# Side-chain swaps in a minibinder for a Mog1p/PsbP-like protein

The target is a Mog1p/PsbP-like protein from Coemansia, possibly one domain of it. Its binding site combines a largely nonpolar patch of β-strands with neighboring loops.

Target sequence: MDDQEAMHVTLVKYESGLGVPGIMPPQISNSVEISAAPNGGQIVRQTFENNRPGSKQTGELSVDSAATVLNLVTQLTALPVSSERGGPDVFGANTVVLVRQGKQVVWGYNPGAGCTAGPDAETEFTVSSDHKAQFAEIISNIYQAGETAL

Starting binder, 69 residues: SIDEKIEKEIKKRFDPKSEEEYEDVYAYLRYLYENGVNFEKISDDKLKKAFEIFRNNRKVLREKFGFYQ

Predicted starting complex, target first:
């Protein structure tokens, strides 16, 4: 995989509780790491139990699947998110996301516990319902495209 | 202050072996406080079990994303 042209998307999906107040910490359902370039890509999927790593599956993306992921990543990085730090889960999809081009972070979304912005926080980030639906659809489609290789 | 309560609770009920563990448990107790949970009323067994789940999530995010240094 050519490092300079590869896009890397990391997704961590939670069962519940991401950005939602509660006693129990957020619990990870799975993580997916996809590298994609014009000539193909790779996927690594990890399950978790009590947030400890479980089984791991790997696969290779076809050229077509990698192209699909590259297009979806382009759509994802156009969404209005500028911070990797905590805050409420404004997209509401229980998913933490990081996108890298090579080694450089180009987009990220980490809502954290959802309560890190105290009463004196100056910035409250919100998204439109259209962007919320777009995020959920893009994430679902990235999972779908990647999981065909597993 | 809440910071003083958290520091007292850490000394009383935890025994962090590193600065990273201390930061993790501090973050956990602050998370509970901000979620309206009175951690002083939670049994040691339940609190430490939930803390390990919380800490494991931070480890995943630290390793995959570089979060929390």

All structures and binding changes here come from a model's predictions, not from measurements. Each design makes swaps in the incumbent, the best binder so far, and is compared with it. Only predicted gains carry forward.

## Asn56Lys/Phe65Asn

Q: What do these swaps in the binder's third helix do?

A: They bring a large predicted loss. Asn56 hydrogen-bonds to the backbone of target Asn50, while Phe65 covers target Val12, Val96 and Leu98. A polar amide probably suits that greasy patch poorly, but the model cannot place this design reliably.

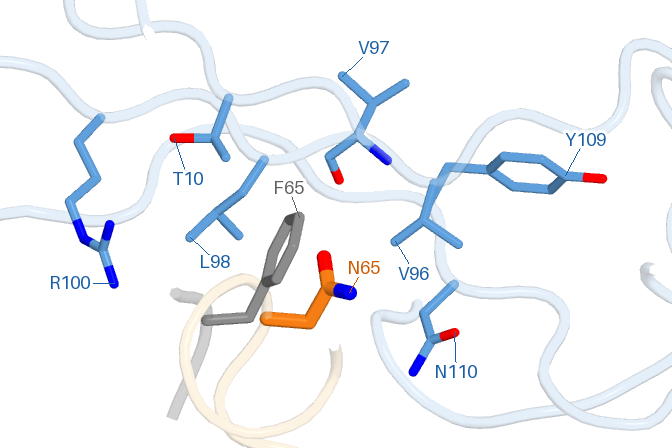
Phe65Asn overlaid on the earlier pose near target Val96 and Leu98, with the old side chain gray, the new orange and target residues blue. Here and below, any dashes link polar atoms that lie close in one sampled model; the text counts only contacts that most of the models share.

## Asn56Ser/Leu61Met

Q: How does this pair on the same helix fare?

A: It is predicted to diminish binding. Met61 leans on target Val12 and Val96, which leucine only grazed. The short Ser56, however, loses the hydrogen bond to target Asn50, perhaps outweighing that packing.

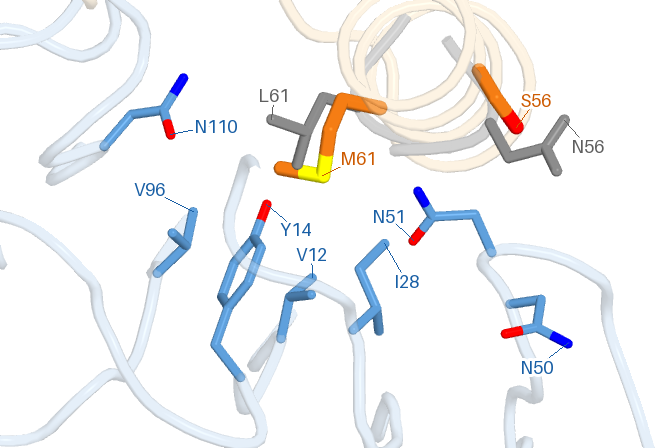
Leu61Met/Asn56Ser with target Val12, Val96, Asn50 and Asn51.

## Phe54Leu/Phe65Tyr

Q: What follows from changing both phenylalanines in helix 3?

A: The design is less likely to bind, by the model. Leu54 still meets target Pro25, without an aromatic face. Tyr65 hydrogen-bonds to target Ser31 but leaves Val96 and Leu98, so its hydroxyl may draw it off the nonpolar patch.

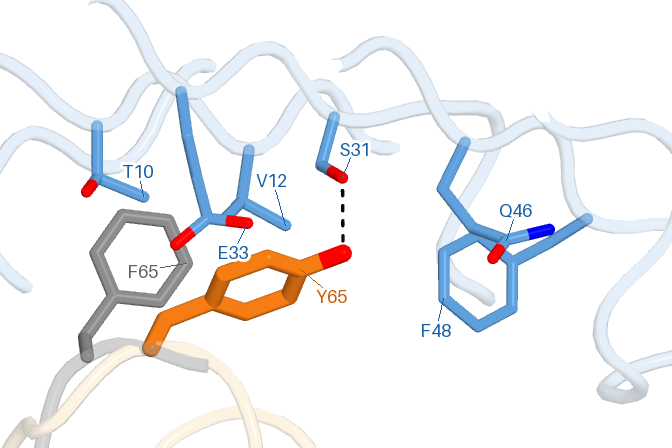
Phe65Tyr near target Val12, Ser31 and Glu33, with the old binder overlaid on the new pose.

## Asn56Gln/Phe67Asn

Q: What happens with these swaps in helix 3 and the tail?

A: Predicted binding is about unchanged. Gln56 gives up the hydrogen bond to target Asn50 but reaches Arg52, and Asn67 loses the ring's contact with target Asn110. A new salt bridge from binder Glu52 to target Arg52 may compensate.

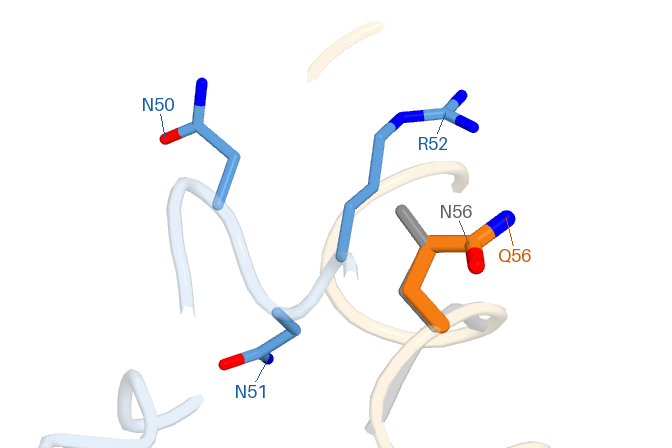
Asn56Gln with target Asn50, Asn51 and Arg52.

## Ile53Tyr/Phe54Ile

Q: How do swaps at these helix 3 neighbors fare?

A: They are predicted to diminish binding sharply. Both original residues rest on target Pro25, and Ile53 also meets Gln27 and Asn50. Moving the ring along the helix may spoil that fit, though no dependable pose emerges to show it.

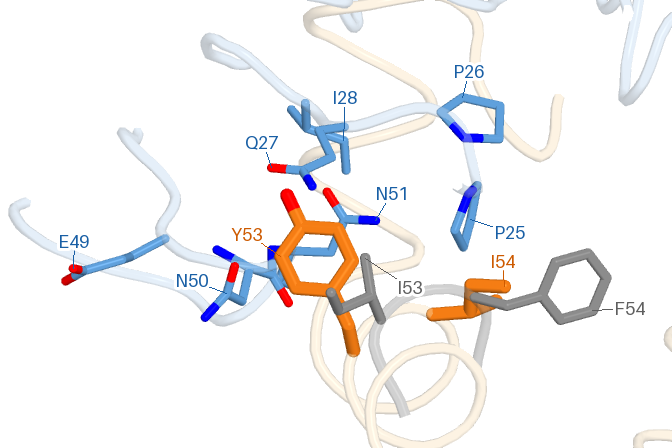
Ile53Tyr/Phe54Ile overlaid on the earlier pose near target Pro25, Gln27 and Asn50.

## Ile53Val/Val60Ile

Q: What comes of shrinking one branched residue and enlarging another?

A: The result is a predicted loss. Val53 keeps target Pro25 and adds Met24, but no longer reaches Gln27 or Asn50. Ile60 touches target Ile28 and Phe48 as valine did, so its extra carbon seems to add little.

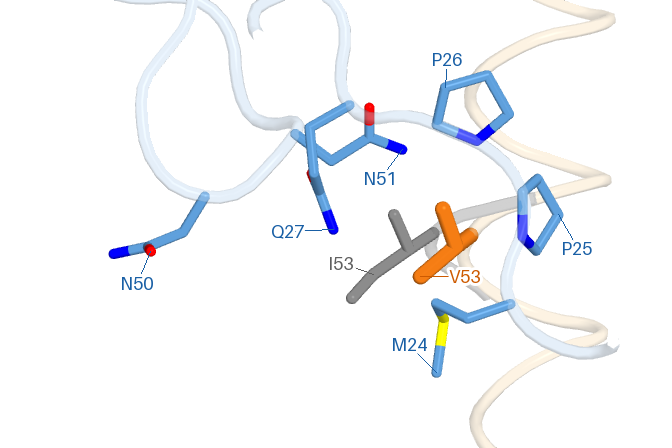
Ile53Val with target Met24, Pro25, Gln27 and Asn50.

## Ile53Leu/Asn56Asp

Q: What do these size-preserving swaps do?

A: By the model, the binder is less likely to bind. Leu53 loses target Gln27 and Asn50. Asp56 lacks an amide donor for the backbone of target Asn50, and the salt bridge from binder Lys64 to target Glu33 also disappears. Any of these could contribute.

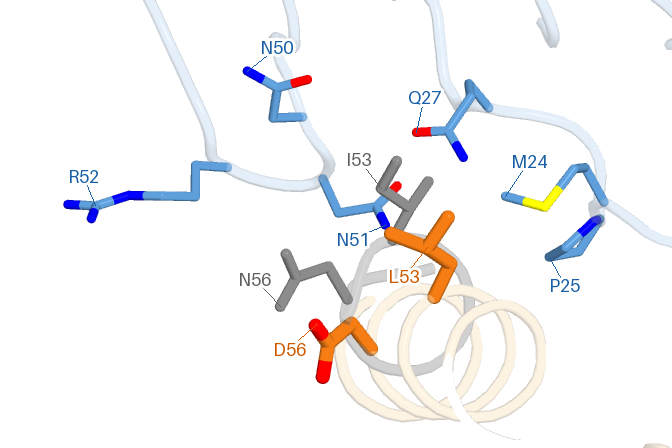
Ile53Leu/Asn56Asp with target Pro25, Gln27, Asn50 and Asn51.

## Asn56Gln/Asn57Val

Q: What happens when both helix 3 asparagines change?

A: Predicted binding holds roughly steady. Gln56 only brushes target Asn50 and Asn51. Val57 trades a hydrogen bond to target Tyr14 for nonpolar contact with Tyr14 and Ile28, suggesting that this bond is replaceable.

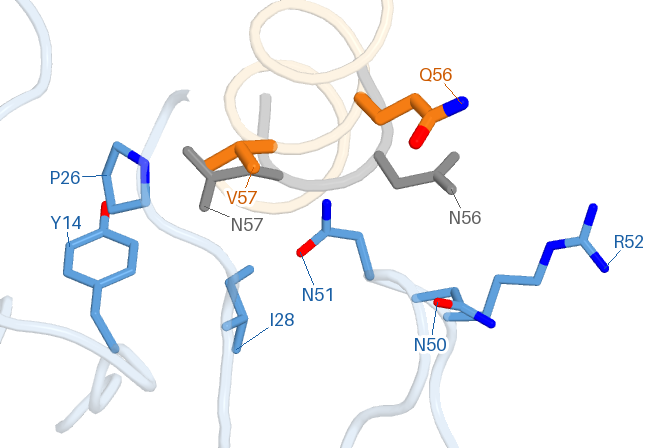
Asn57Val/Asn56Gln with target Tyr14, Ile28, Asn50 and Asn51.

## Glu34Lys/Ala50Lys

Q: How does adding a lysine to each of helices 2 and 3 fare?

A: It is predicted to boost binding, and this design becomes the incumbent. Lys50 lies along target Ile23, Met24 and Pro25, where alanine hardly reached, probably using its hydrocarbon stem. Lys34, like glutamate, just grazes target Thr116. Added positive charge may also suit this acidic target, but neither swap is tested alone.

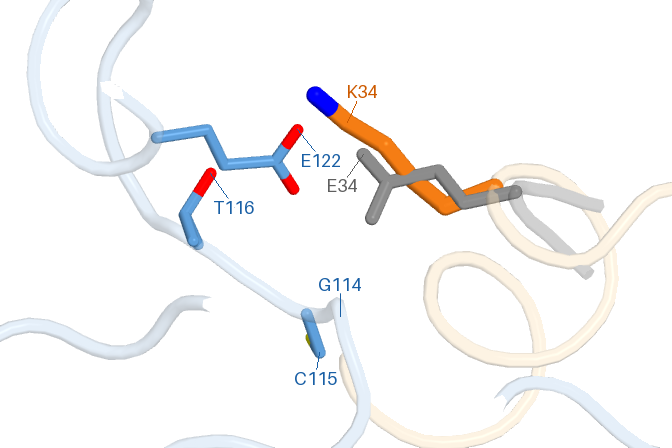
Glu34Lys with target Thr116 and Glu122.

## Tyr31Trp/Phe65Val

Q: What follows from a larger residue in helix 2 and a smaller one in helix 3?

A: A predicted gain follows, and both swaps carry forward. Trp31 loses tyrosine's hydrogen bond to the backbone of target Met24 but spreads its broad ring from Gly22 to Pro25. Val65 covers less than phenylalanine yet, unlike tyrosine, stays on target Val96 and Leu98. Either swap could be responsible.

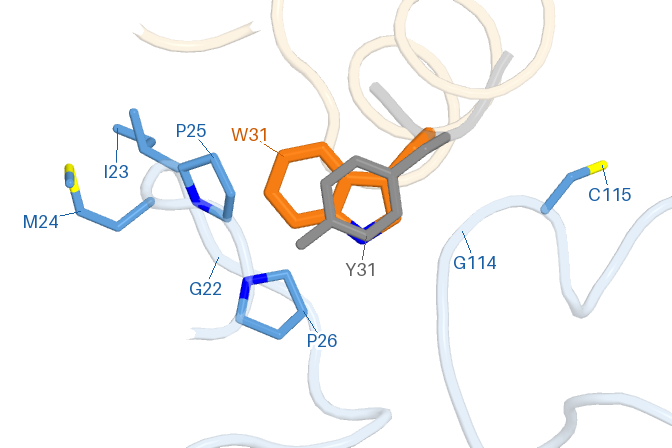
Tyr31Trp with target Gly22, Ile23, Met24 and Pro25.

## Phe67Tyr/Tyr68Arg

Q: What do these two tail swaps do?

A: Predicted binding barely moves. Position 67 shifts from target Arg85 to Asn110, while Arg68 gives up tyrosine's contacts with target Leu98 and Gly108 and only skims Arg85. The tail seems adaptable in this pose.

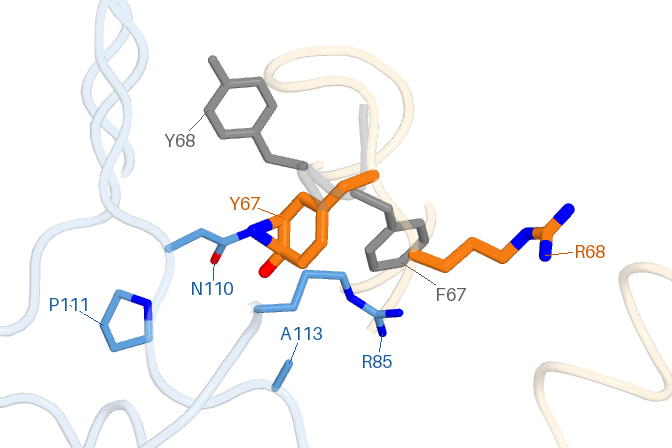
Phe67Tyr/Tyr68Arg near target Arg85 and Asn110, with the old binder overlaid on the new pose.

## Val37Ile/Ile53Tyr

Q: How do larger residues in a binder loop and helix 3 fare?

A: The design is far less likely to bind, by the model. Ile37 now presses on target Ile23, and Tyr53 adds Met24 and a hydrogen bond to Gln27, so the contacts do not explain the drop. Tyr53 is suspect because both designs containing it fall steeply.

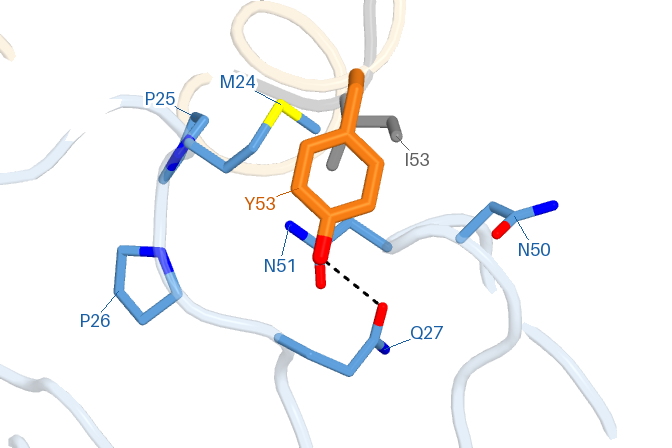
Ile53Tyr with target Met24, Pro25, Gln27 and Asn50.

## Arg58Phe/Val60Ile

Q: What comes of making helix 3 more hydrophobic here?

A: The predicted loss is large. Neither arginine nor phenylalanine at 58 holds a steady target contact, and Ile60 keeps target Ile28 and Phe48 while adding Asn51. The contacts offer no clear cause, although Ile60 has now accompanied a predicted loss twice.

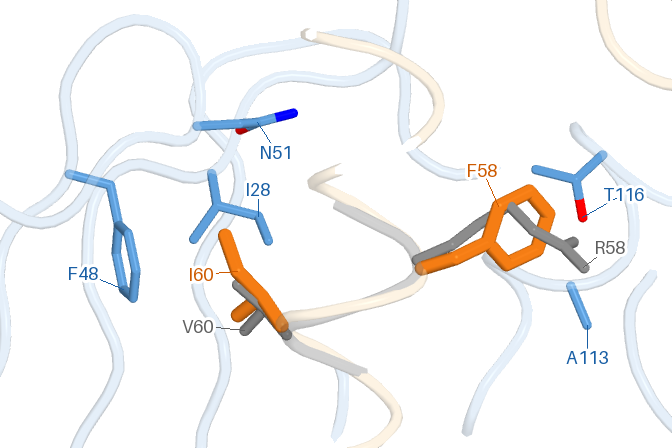
Val60Ile/Arg58Phe with target Ile28, Phe48, Asn51 and Thr116.

## Lys34Gly/Phe54Ile

Q: What happens when residues in helices 2 and 3 both shrink?

A: The pair is predicted to diminish binding greatly. Ile54 keeps target Pro25 and exchanges Gly114 for Cys115, but may fit less well than a flat ring. Position 34 scarcely touches the target either way, though glycine removes a charge and may loosen the helix.

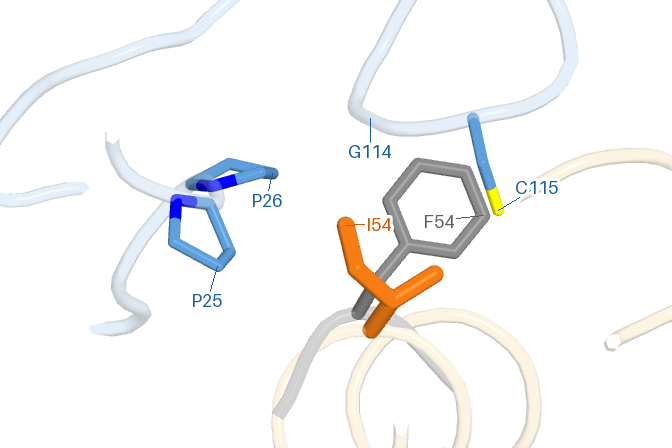
Phe54Ile with target Pro25, Gly114 and Cys115.

## Glu23Arg/Asn57Leu

Q: How do these swaps in helices 2 and 3 fare?

A: The design is more likely to bind, by the model, and becomes the incumbent. Leu57 forgoes the hydrogen bond to target Tyr14 but nestles among Tyr14, Pro26, Ile28 and Asn51, plausibly filling more space than valine did. Arg23 only brushes target Ala117, yet its reversed charge may contribute.

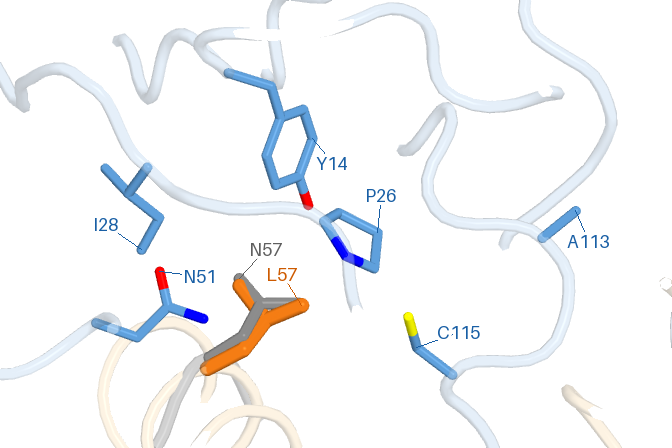
Asn57Leu with target Tyr14, Pro26, Ile28 and Asn51.

## Tyr26Ile/Ala27Thr

Q: What do two β-branched residues in helix 2 do?

A: They give a predicted loss. Tyr26 rests on target Ala117, and Ala27 on Thr116 and Ala117. Ile26 loses contact and Thr27 merely grazes target Gly114 and Cys115, so the new shapes probably match this loop less well.

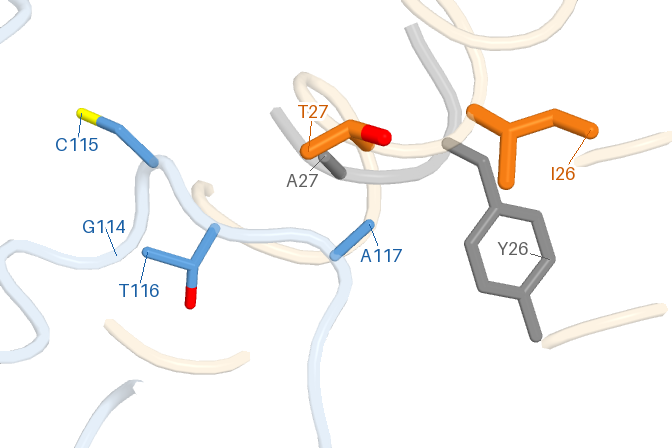
Tyr26Ile/Ala27Thr with target Gly114, Cys115, Thr116 and Ala117.

## Phe54Arg/Tyr68Ser

Q: What follows from putting polar residues in place of these two rings?

A: The swaps are predicted to diminish binding severely. In the incumbent, Phe54 lies against target Pro25 and Cys115, while Tyr68 hydrogen-bonds to target Asn110 and touches Cys115 and Thr116. The new pose is too uncertain to read, but a charge probably suits position 54's nonpolar surroundings poorly.

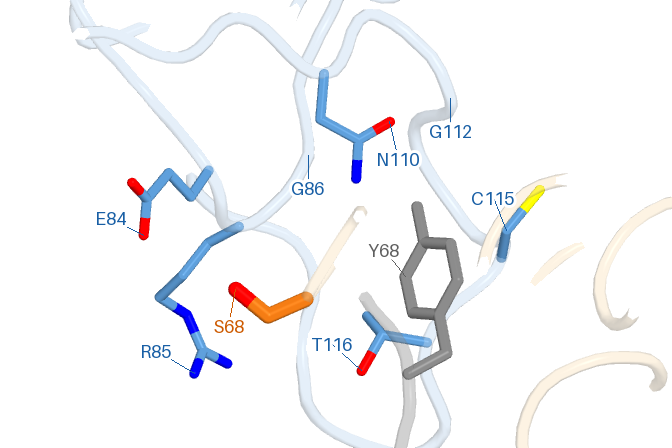
Tyr68Ser overlaid on the earlier pose near target Asn110, Cys115 and Thr116.

## The overall best design

The best design carries Glu23Arg/Tyr31Trp/Glu34Lys/Ala50Lys/Asn57Leu/Phe65Val. It is far more likely to bind than the starting binder, by the model, which is confident in its interface.

Final sequence: SIDEKIEKEIKKRFDPKSEEEYRDVYAYLRWLYKNGVNFEKISDDKLKKKFEIFRNLRKVLREKVGFYQ

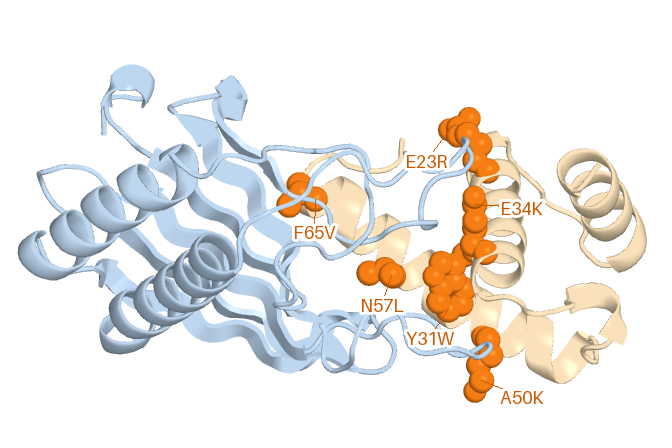
The final complex, with the target pale blue, the binder pale orange and side chains that differ from the start as orange spheres.

## What this target wants

The predictions favor nonpolar cover for the target loop from Ile23 to Pro26: broad rings at binder positions 31 and 54, isoleucine at 53 and a long lysine stem at 50. Toward the strands, they favor leucine at 57 against target Tyr14 and Ile28, and valines at 60 and 65 against target Phe48 and Leu98, respectively. Binder Tyr26 and the small Ala27 suit the target loop around Ala117.

Polar contacts complete the modelled interface. Binder Asn56 hydrogen-bonds to the backbone of target Asn50, though glutamine seems tolerated, and binder Lys64 pairs with target Glu33. Positive residues at binder positions 23 and 34 accompany predicted gains.

The predictions disfavor replacing binder Ile53 or Phe54, enlarging Val60, putting polar groups at 65 or placing glycine at 34. Because every swap comes paired with another, these preferences remain inferences.